The target here is an HPt domain-containing protein from Synechococcus sp. RSCCF101, from a family that relays phosphate groups in bacterial signalling. The binder is a 65-residue minibinder, changed a few residues at a time, with each step compared against the best design so far, which I'll call the baseline. Structures and outcomes alike are computed, and nothing has been measured.

Target sequence: MLDPAIWQELRSLFEGDEAGLADLVRTFADDSQRTLDRLADPGLPAERWRAGLHRLRSASAGIGAAALSALCADLEAGEPPGPDCPGPLLERLRREREAALRALGGATGDPSETQETDPG

Starting binder: SPPERWIRKLRKAVRQGRRRLARRFVRFLLALAADEDDDDDDDDGPFDFSPEEIEELREFLEEVQ

Folding the sequences together gives this model.
Amino acid sequence: MLDPAIWQELRSLFEGDEAGLADLVRTFADDSQRTLDRLADPGLPAERWRAGLHRLRSASAGIGAAALSALCADLEAGEPPGPDCPGPLLERLRREREAALRALGGATGDPSETQETDPG
Amino acid sequence: SPPERWIRKLRKAVRQGRRRLARRFVRFLLALAADEDDDDDDDDGPFDFSPEEIEELREFLEEVQ
């Protein structure tokens, strides 16, 4: 779930710079996807598992994706999966990521989110 | 460039005295800039922060703490 207060503060900083804000969201979407792909790698060492969750937690917290950040924190505190990385944990992470991106307006898929201020 | 634009926004937040926003934003940028698990061989990634830009971000974090 998105924290509206955090998001509103970020938007105010970009004051009319919609392209810059969209680029920020796209960067988060790309980074979180890469991070989740690494977490899905069989045989990922426990150290790398925790580092990936920490990265995702930090980025999510910064953009206001509180539910995703909280999930990352819970998983980071738990035992890392063994060499057979459990699909249910990754499914939860991907679902929360998709929910966060949907709340952010899906900036990575701009064709379906046309927020142009151009009247002509 | 996007990294320069974002650093300008960070400077604006610091000048305005918006410490919590600046701290949150610089931490977000540092999380994305961490290159420990960055793709090798594919430099066409979304955004590349230079080592000098990363140092500037760290200095901002110290300033707003």
């Amino acid at each position: 779930m998105l924290d509206p207060a955090i998001w509103q503060e970020l938007r105010s900083l970009f004051e009319g710079d919609e392209a810059g804000l969209a680029d920020l969201v796209r960067t988060f979407a790309d980074d979180s996807q890469r991070t989740l792909d690494r977490l899905a790698d069989p045989g990922l060492p426990a150290e790398r598992w925790r580092a990936g969750l920490h990265r995702l937690r930090s980025a999510s917290a910064g953009i206001g994706a509180a539910a995703l950040s909280a999930l990352c924190a819970d998983l980071e505190a738990g035992e890392p999966p063994g060499p057979d990385c459990p699909g249910p944990l990754l499914e939860r992470l991907r679902r929360e990521r998709e929910a966060a991106l949907r709340a952010l307006g899906g900036a990575t898929g701009d064709p379906s989110e046309t927020q142009e201020t151009d009247p002509g | 460039s996007p990294p320069e634009r974002w650093i300008r926004k960070l400077r604006k937040a610091v000048r305005q005295g918006r410490r919590r926003l600046a701290r949150r934003f610089v931490r977000f940028l540092l999380a994305l800039a961490a290159d420990e698990d960055d793709d090798d061989d594919d430099d066409d990634g979304p955004f590349d922060f230079s080592p000098e830009e990363i140092e500037e971000l760290r200095e901002f974090l110290e300033e707003v703490q």

The starting binder uses its first two helices and a little of the loop after them. On helix 1, W6 sits among the target's F14, D23, L24 and T27, while R5 and K9 pair with the target's D17 and K12 with its E15. On helix 2, L21, F25 and F28 cover a greasy strip that includes the target's L10, L13, L24 and A59, and R24 pairs with the target's E9. Further along, D37 faces two target arginines, R38 and R48. So the binder brings positive charge to one end of the site, negative charge to the other, and hydrophobic side chains to the middle.

The first step makes three swaps: P to R at position 2, K to H at position 9 and D to R at position 44. The new design is predicted to bind more tightly, and all three swaps carry forward. On helix 1, R2 now rests against the target's D23, which P2 only grazed. H9 gives up K9's salt bridge with the target's D17 but hydrogen-bonds to it, and also to the backbone of the target's L13. In the loop, the backbone of residue 44 gains a hydrogen bond to the target's R34. A likely reason is the added polar contact, though the three swaps can't be separated.

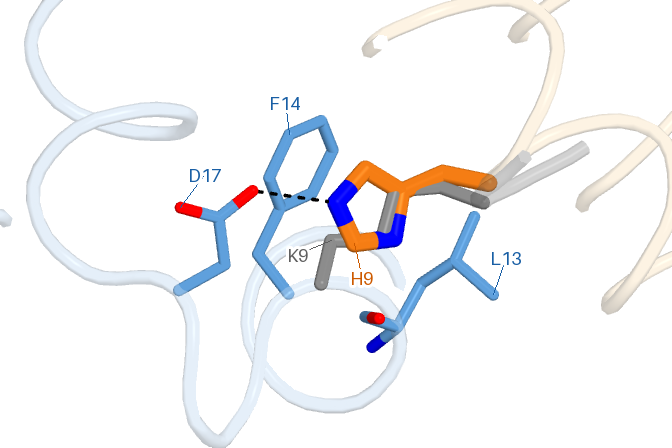
K to H at position 9, with the old side chain in gray, the new one in orange and the target's L13, F14 and D17 in blue. Each close-up shows one of several predicted models, with close polar atoms joined by dashes; the text goes by what most predictions agree on, which may be fewer bonds.

Next come R to N at position 5, H to Y at position 9, A to V at position 13 and A to E at position 34. This is a poorer predicted binder, so the baseline stays. R5 had been pairing with the target's D17 and D23, and N5 reaches neither. Y9 keeps its neighbors and the hydrogen bond to D17 but loses the one to the L13 backbone. V13 still touches the target's L13, while position 34 loses its backbone hydrogen bond to the target's R55. Losing a positive charge beside two acids probably hurts, but four swaps share the blame.

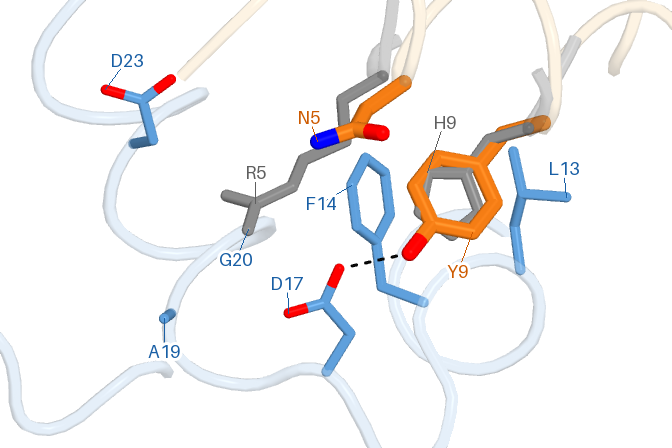
H to Y at position 9 and R to N at position 5, near the target's L13, F14, D17, A19, G20 and D23.

The third step pairs W to L at position 6 with A to Y at position 31, and it comes out behind in the prediction. L6 keeps only the target's F14 from the set W6 had touched, losing D23, L24 and T27. On helix 2, Y31 holds its backbone hydrogen bond to the target's R55 and its contact with S58, but drops A59. Leucine is smaller than tryptophan and not aromatic, so it plausibly fills less of this site; Y31 may contribute too.

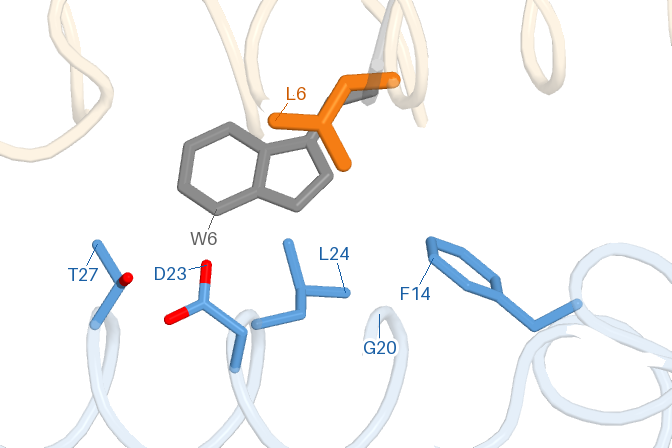
W to L at position 6, near the target's F14, G20, D23, L24 and T27.

Step four swaps H to I at position 9, F to V at position 25, D to Q at position 37 and D to K at position 42. The calculation disfavors it by a wide margin, and the baseline is unchanged. I9 loses both hydrogen bonds and its contact with the target's D17. V25, in the middle of helix 2, only brushes the target's L10 and L13, where F25 had also covered F14 and L24. Q37 and K42 leave behind salt bridges to the target's R48 and R38. The likely theme is lost bulk and lost charge pairing together, with no way to rank them.

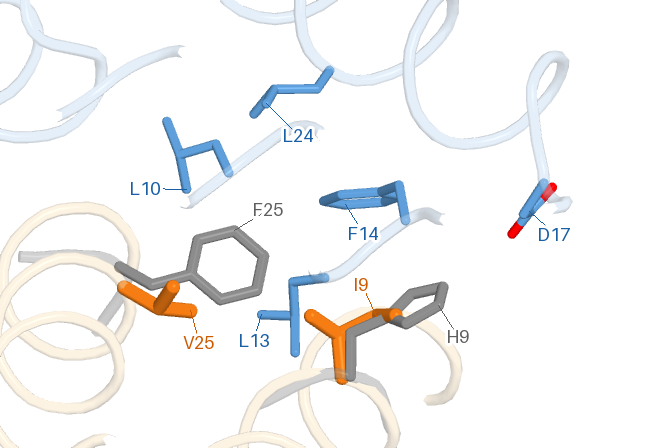
H to I at position 9 and F to V at position 25, near the target's L10, L13, F14, D17 and L24.

In step five the swaps are W to F at position 6, L to I at position 32, D to A at position 37 and P to E at position 46. The prediction is essentially level with the baseline, which therefore stays. F6 touches the same four target residues as W6. I32 keeps the target's D31 and the backbone hydrogen bond to R55 but drops T27. A37 gives up the salt bridge to the target's R48, and E46 no longer meets D30. Those losses might be expected to cost something, and the contacts don't show what offsets them.

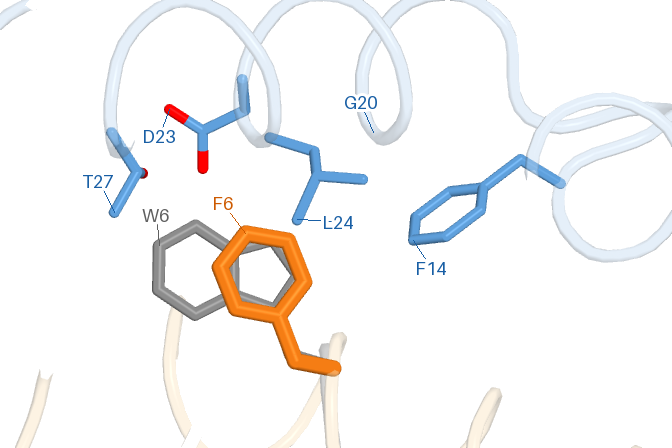
W to F at position 6, near the target's F14, G20, D23, L24 and T27.

Then four more swaps: H to W at position 9, L to Y at position 21, D to Q at position 35 and D to Y at position 43. This one is predicted to bind much more weakly and is dropped. W9 gains the target's G20 but loses both of H9's hydrogen bonds. Y21 keeps L21's neighbors, and Q35, like D35, touches nothing on the target. Y43 trades a backbone hydrogen bond to the target's R34 for other contacts with that same arginine. Elsewhere, R24 loses its salt bridge with the target's E9, although R18 picks one up. The polar losses at position 9 may matter, but the size of the drop isn't explained by contacts alone.

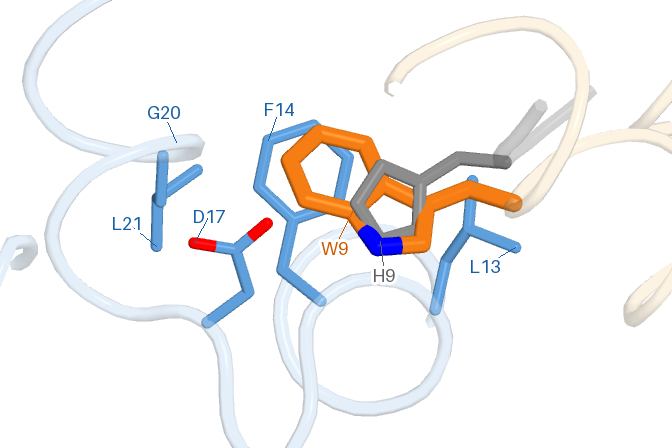
H to W at position 9, near the target's L13, F14, D17, G20 and L21.

Step seven swaps R to L at position 23, L to I at position 32, D to N at position 35 and D to L at position 41, all on helix 2. It is favored by the calculation, and all four become part of the baseline. The contacts offer little reason: positions 23, 35 and 41 touch nothing on the target before or after, and I32 actually loses the target's T27 while keeping D31 and the backbone hydrogen bond to R55.

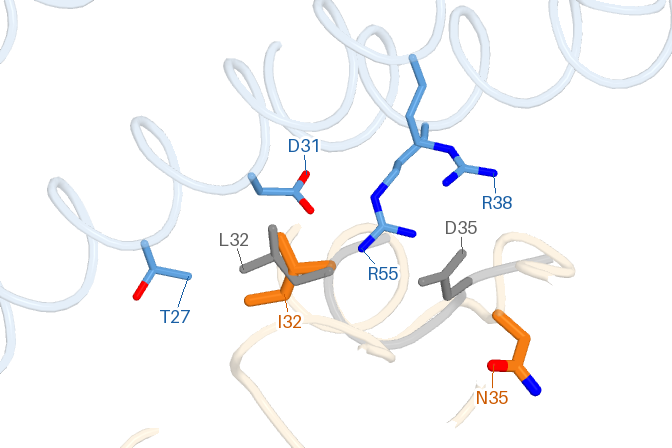
L to I at position 32 and D to N at position 35, near the target's T27, D31, R38 and R55.

After that, W to F at position 6 returns, now with Q to A at position 65. This time the design is a poorer predicted binder. F6 keeps the target's F14, D23 and L24 but loses T27. Position 65 has no target contact either way, so the smaller aromatic ring is the likelier cause, though contacts also slip on helix 2, including the salt bridge from D39 to the target's R48.

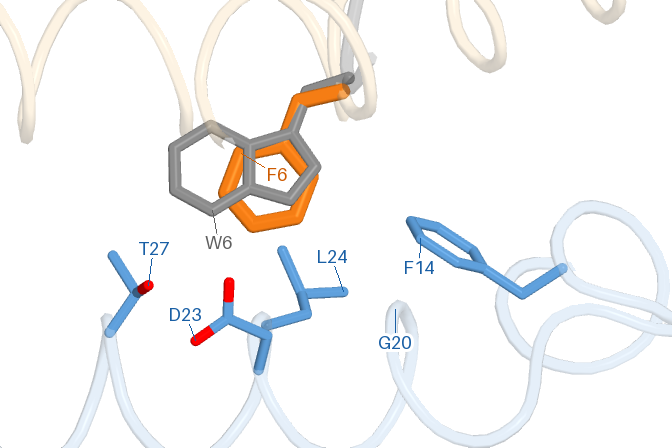
W to F at position 6 with this baseline, near the target's F14, G20, D23, L24 and T27.

Step nine is I to V at position 32 and D to E at position 38, and it comes out behind in the prediction. V32 keeps I32's contacts and even regains the target's T27. E38, however, has no contact with the target, whereas D38 had paired with its R38. The lost charge pair is a reasonable suspect.

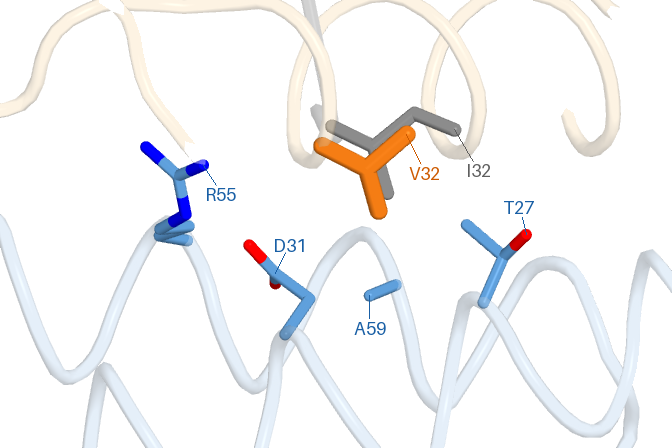
I to V at position 32, near the target's T27, D31, R55 and A59.

Four swaps follow: R to S at position 20, D to R at position 37, F to H at position 47 and L to E at position 61. The result is a better predicted binder, and all four carry forward. H47, in the loop, stays against the target's T27 and adds a hydrogen bond to it, which a phenylalanine side chain cannot make. D37 had only a marginal contact with the target's R48, and R37 has none. Positions 20 and 61 face away from the target throughout. N35 also gains a hydrogen bond to the target's D31, while two backbone hydrogen bonds to R55 disappear, so the credit stays shared.

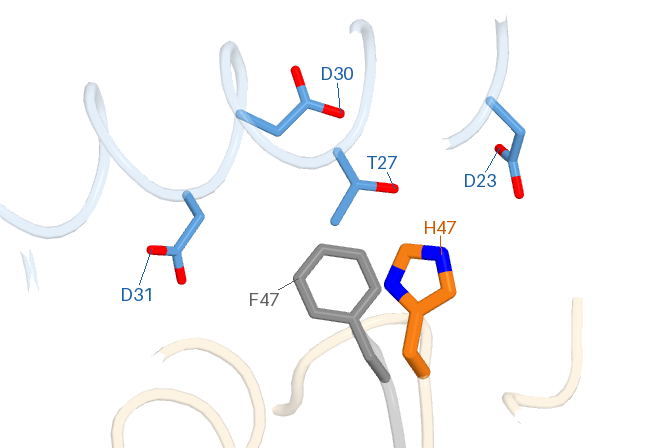
F to H at position 47, near the target's D23, T27, D30 and D31.

Step eleven combines W to F at position 6, E to Q at position 36 and D to E at position 38. The calculation disfavors it strongly. F6 again loses the target's T27. Q36 gains a contact with R34, and E38 keeps R55 but exchanges R48 for R38. Meanwhile K12 and A13 both come away from the target's L13. Reduced aromatic bulk at position 6 may contribute, but that wider loosening of helix 1 can't be pinned on one swap.

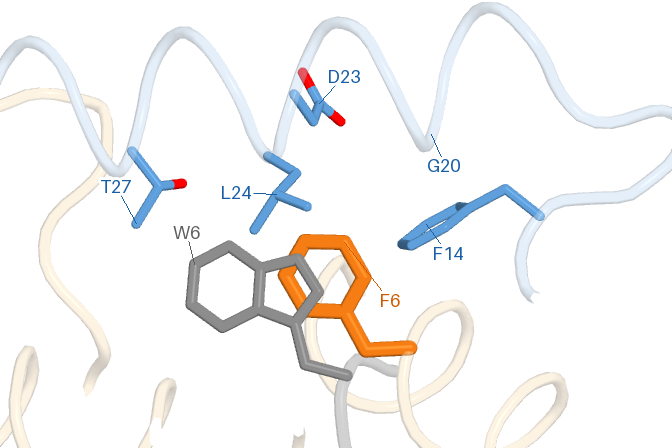
W to F at position 6, near the target's F14, G20, D23, L24 and T27.

Now R to N at position 18, R to T at position 24, N to E at position 35 and L to Q at position 41. The design is predicted to bind far more weakly. N18 swaps a hydrogen bond to the target's S12 for one to E9. T24 loses the salt bridge to E9 and the contact with I6. E35 keeps only a faint touch on R55, where N35 had hydrogen bonds to D31, T35 and R55. Position 41 has no contact before or after. Threonine carries no charge to pair with E9, which probably hurts, alongside the losses at position 35.

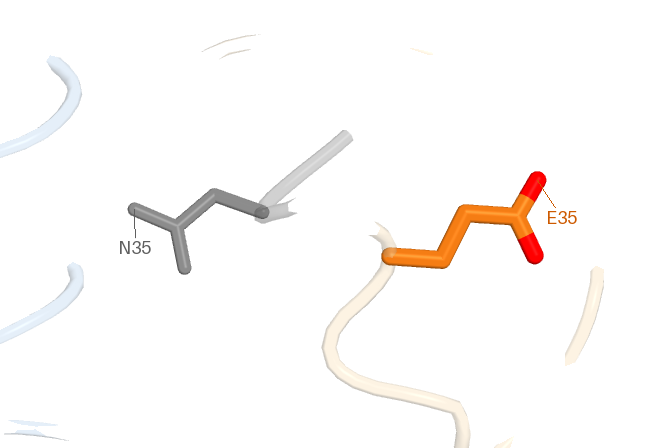
N to E at position 35, with the old binder laid onto the new pose and no target residue close enough to be drawn.

Step thirteen swaps K to E at position 12, R to A at position 18 and F to L at position 28, and it is a poorer predicted binder. E12 loses K12's contacts with the target's L13, including a hydrogen bond to its backbone. A18 cannot replace the side-chain hydrogen bond to S12. L28 still sits among the target's L24, A59 and I63 and gains G62, but leaves the target's own F28. The lost polar contacts are a plausible cause, with the smaller side chain at 28 another.

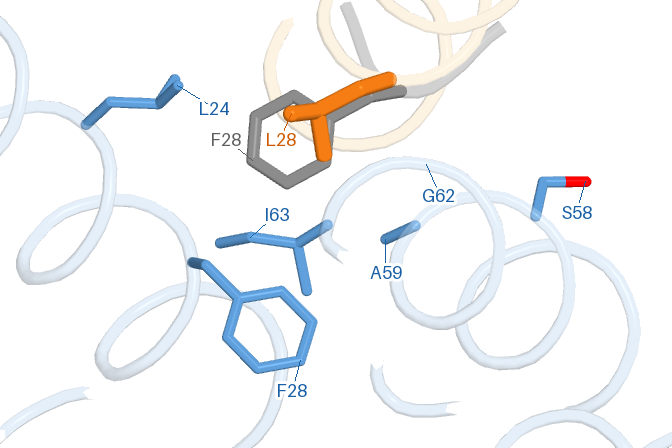
F to L at position 28, near the target's L24, F28, S58, A59, G62 and I63.

D to E at position 38 then comes back, this time with D to T at position 48. The pair comes out ahead in the prediction and joins the baseline. E38 pairs with the target's R38, R48 and R55, where D38 had reached only the last two. Position 48 touches nothing on the target. Glutamate's extra length may help it serve three arginines, but the same swap sat in two losing combinations, so its value seems to depend on its surroundings. Helix 1 also gains polar contacts, among them R5 with the target's D23.

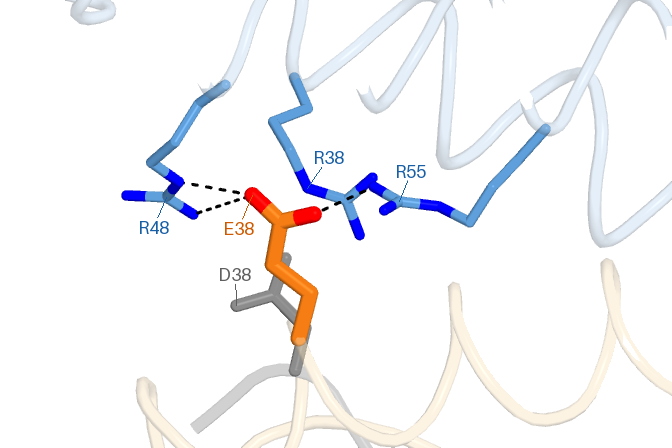
D to E at position 38, near the target's R38, R48 and R55.

Next are A to P at position 13, R to A at position 18 and E to R at position 38. The calculation disfavors this set by a large margin. R38 of the binder now places positive charge close to the target's R48 and R55, replacing three salt bridges with repulsion. A18 again loses the hydrogen bond to S12. P13 still touches the target's L13, but L21 comes away from it. The charge reversal is the clearest likely cause, not an isolated one.

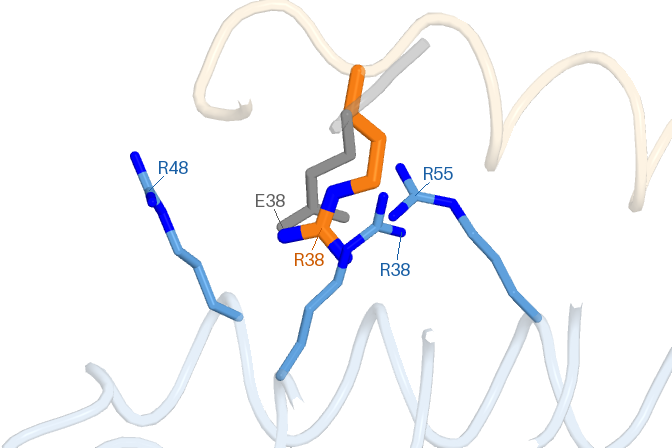
E to R at position 38, near the target's R38, R48 and R55.

Step sixteen brings R to N at position 5, R to Y at position 18, F to V at position 28 and A to L at position 31. It is predicted to bind more weakly, so the baseline stands. N5 keeps a hydrogen bond to the target's D17 but loses both salt bridges and G20. Y18 loses S12. V28 touches only G62, and L31 trades R55 for S58 and A59. Lost charge and lost aromatic bulk both fit the result.

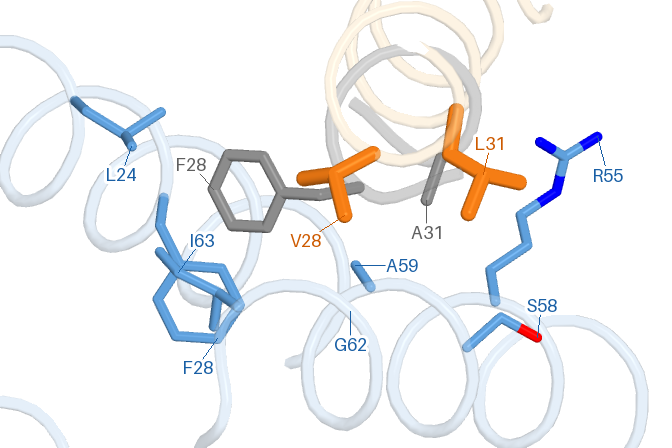
F to V at position 28 and A to L at position 31, near the target's L24, F28, R55, S58, A59, G62 and I63.

That leaves the design from the D38E and D48T step as the overall best, predicted to bind far more tightly than the starting binder, with a confidently modelled interface.

Final binder: SRPERWIRHLRKAVRQGRRSLALRFVRFLLAIAANEREDDLDDRGPHTFSPEEIEELREFEEEVQ

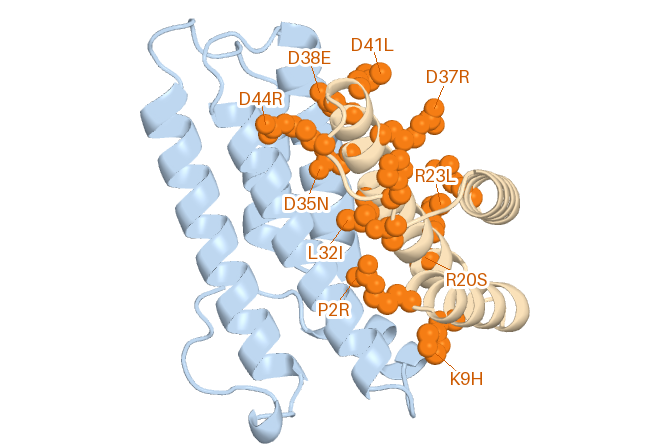
The whole final complex, with the target in pale blue, the binder in pale orange and the side chains that differ from the start as orange spheres.

So what does this target want, as far as the predictions go? They favor a binder that matches its split in charge. Helix 1 faces acids, and arginine suits position 5, where asparagine is in a losing set both times; R2 and R24 also meet acidic residues. Position 9 favors a compact polar side chain: histidine holds both D17 and the L13 backbone, while tyrosine, isoleucine and tryptophan all lose the backbone bond and all sit in losing sets. Position 6 favors tryptophan over leucine, and probably over phenylalanine, which ranges from level to far behind depending on its companions. K12 and R18 look worth keeping for their hydrogen bonds.

In the middle, F25 and F28 look best left as large aromatics, since every smaller replacement tried there belongs to a losing set. Toward the end of helix 2, the target's arginines favor acid at position 38, with glutamate best in the final setting, and N35 does well as a neutral hydrogen-bonding residue. The things to avoid are positive charge at position 38, loss of positive charge beside the target's acids, and shrinking the central hydrophobic side chains. Most swaps were tried in groups, so treat these as well-supported leads, not isolated effects.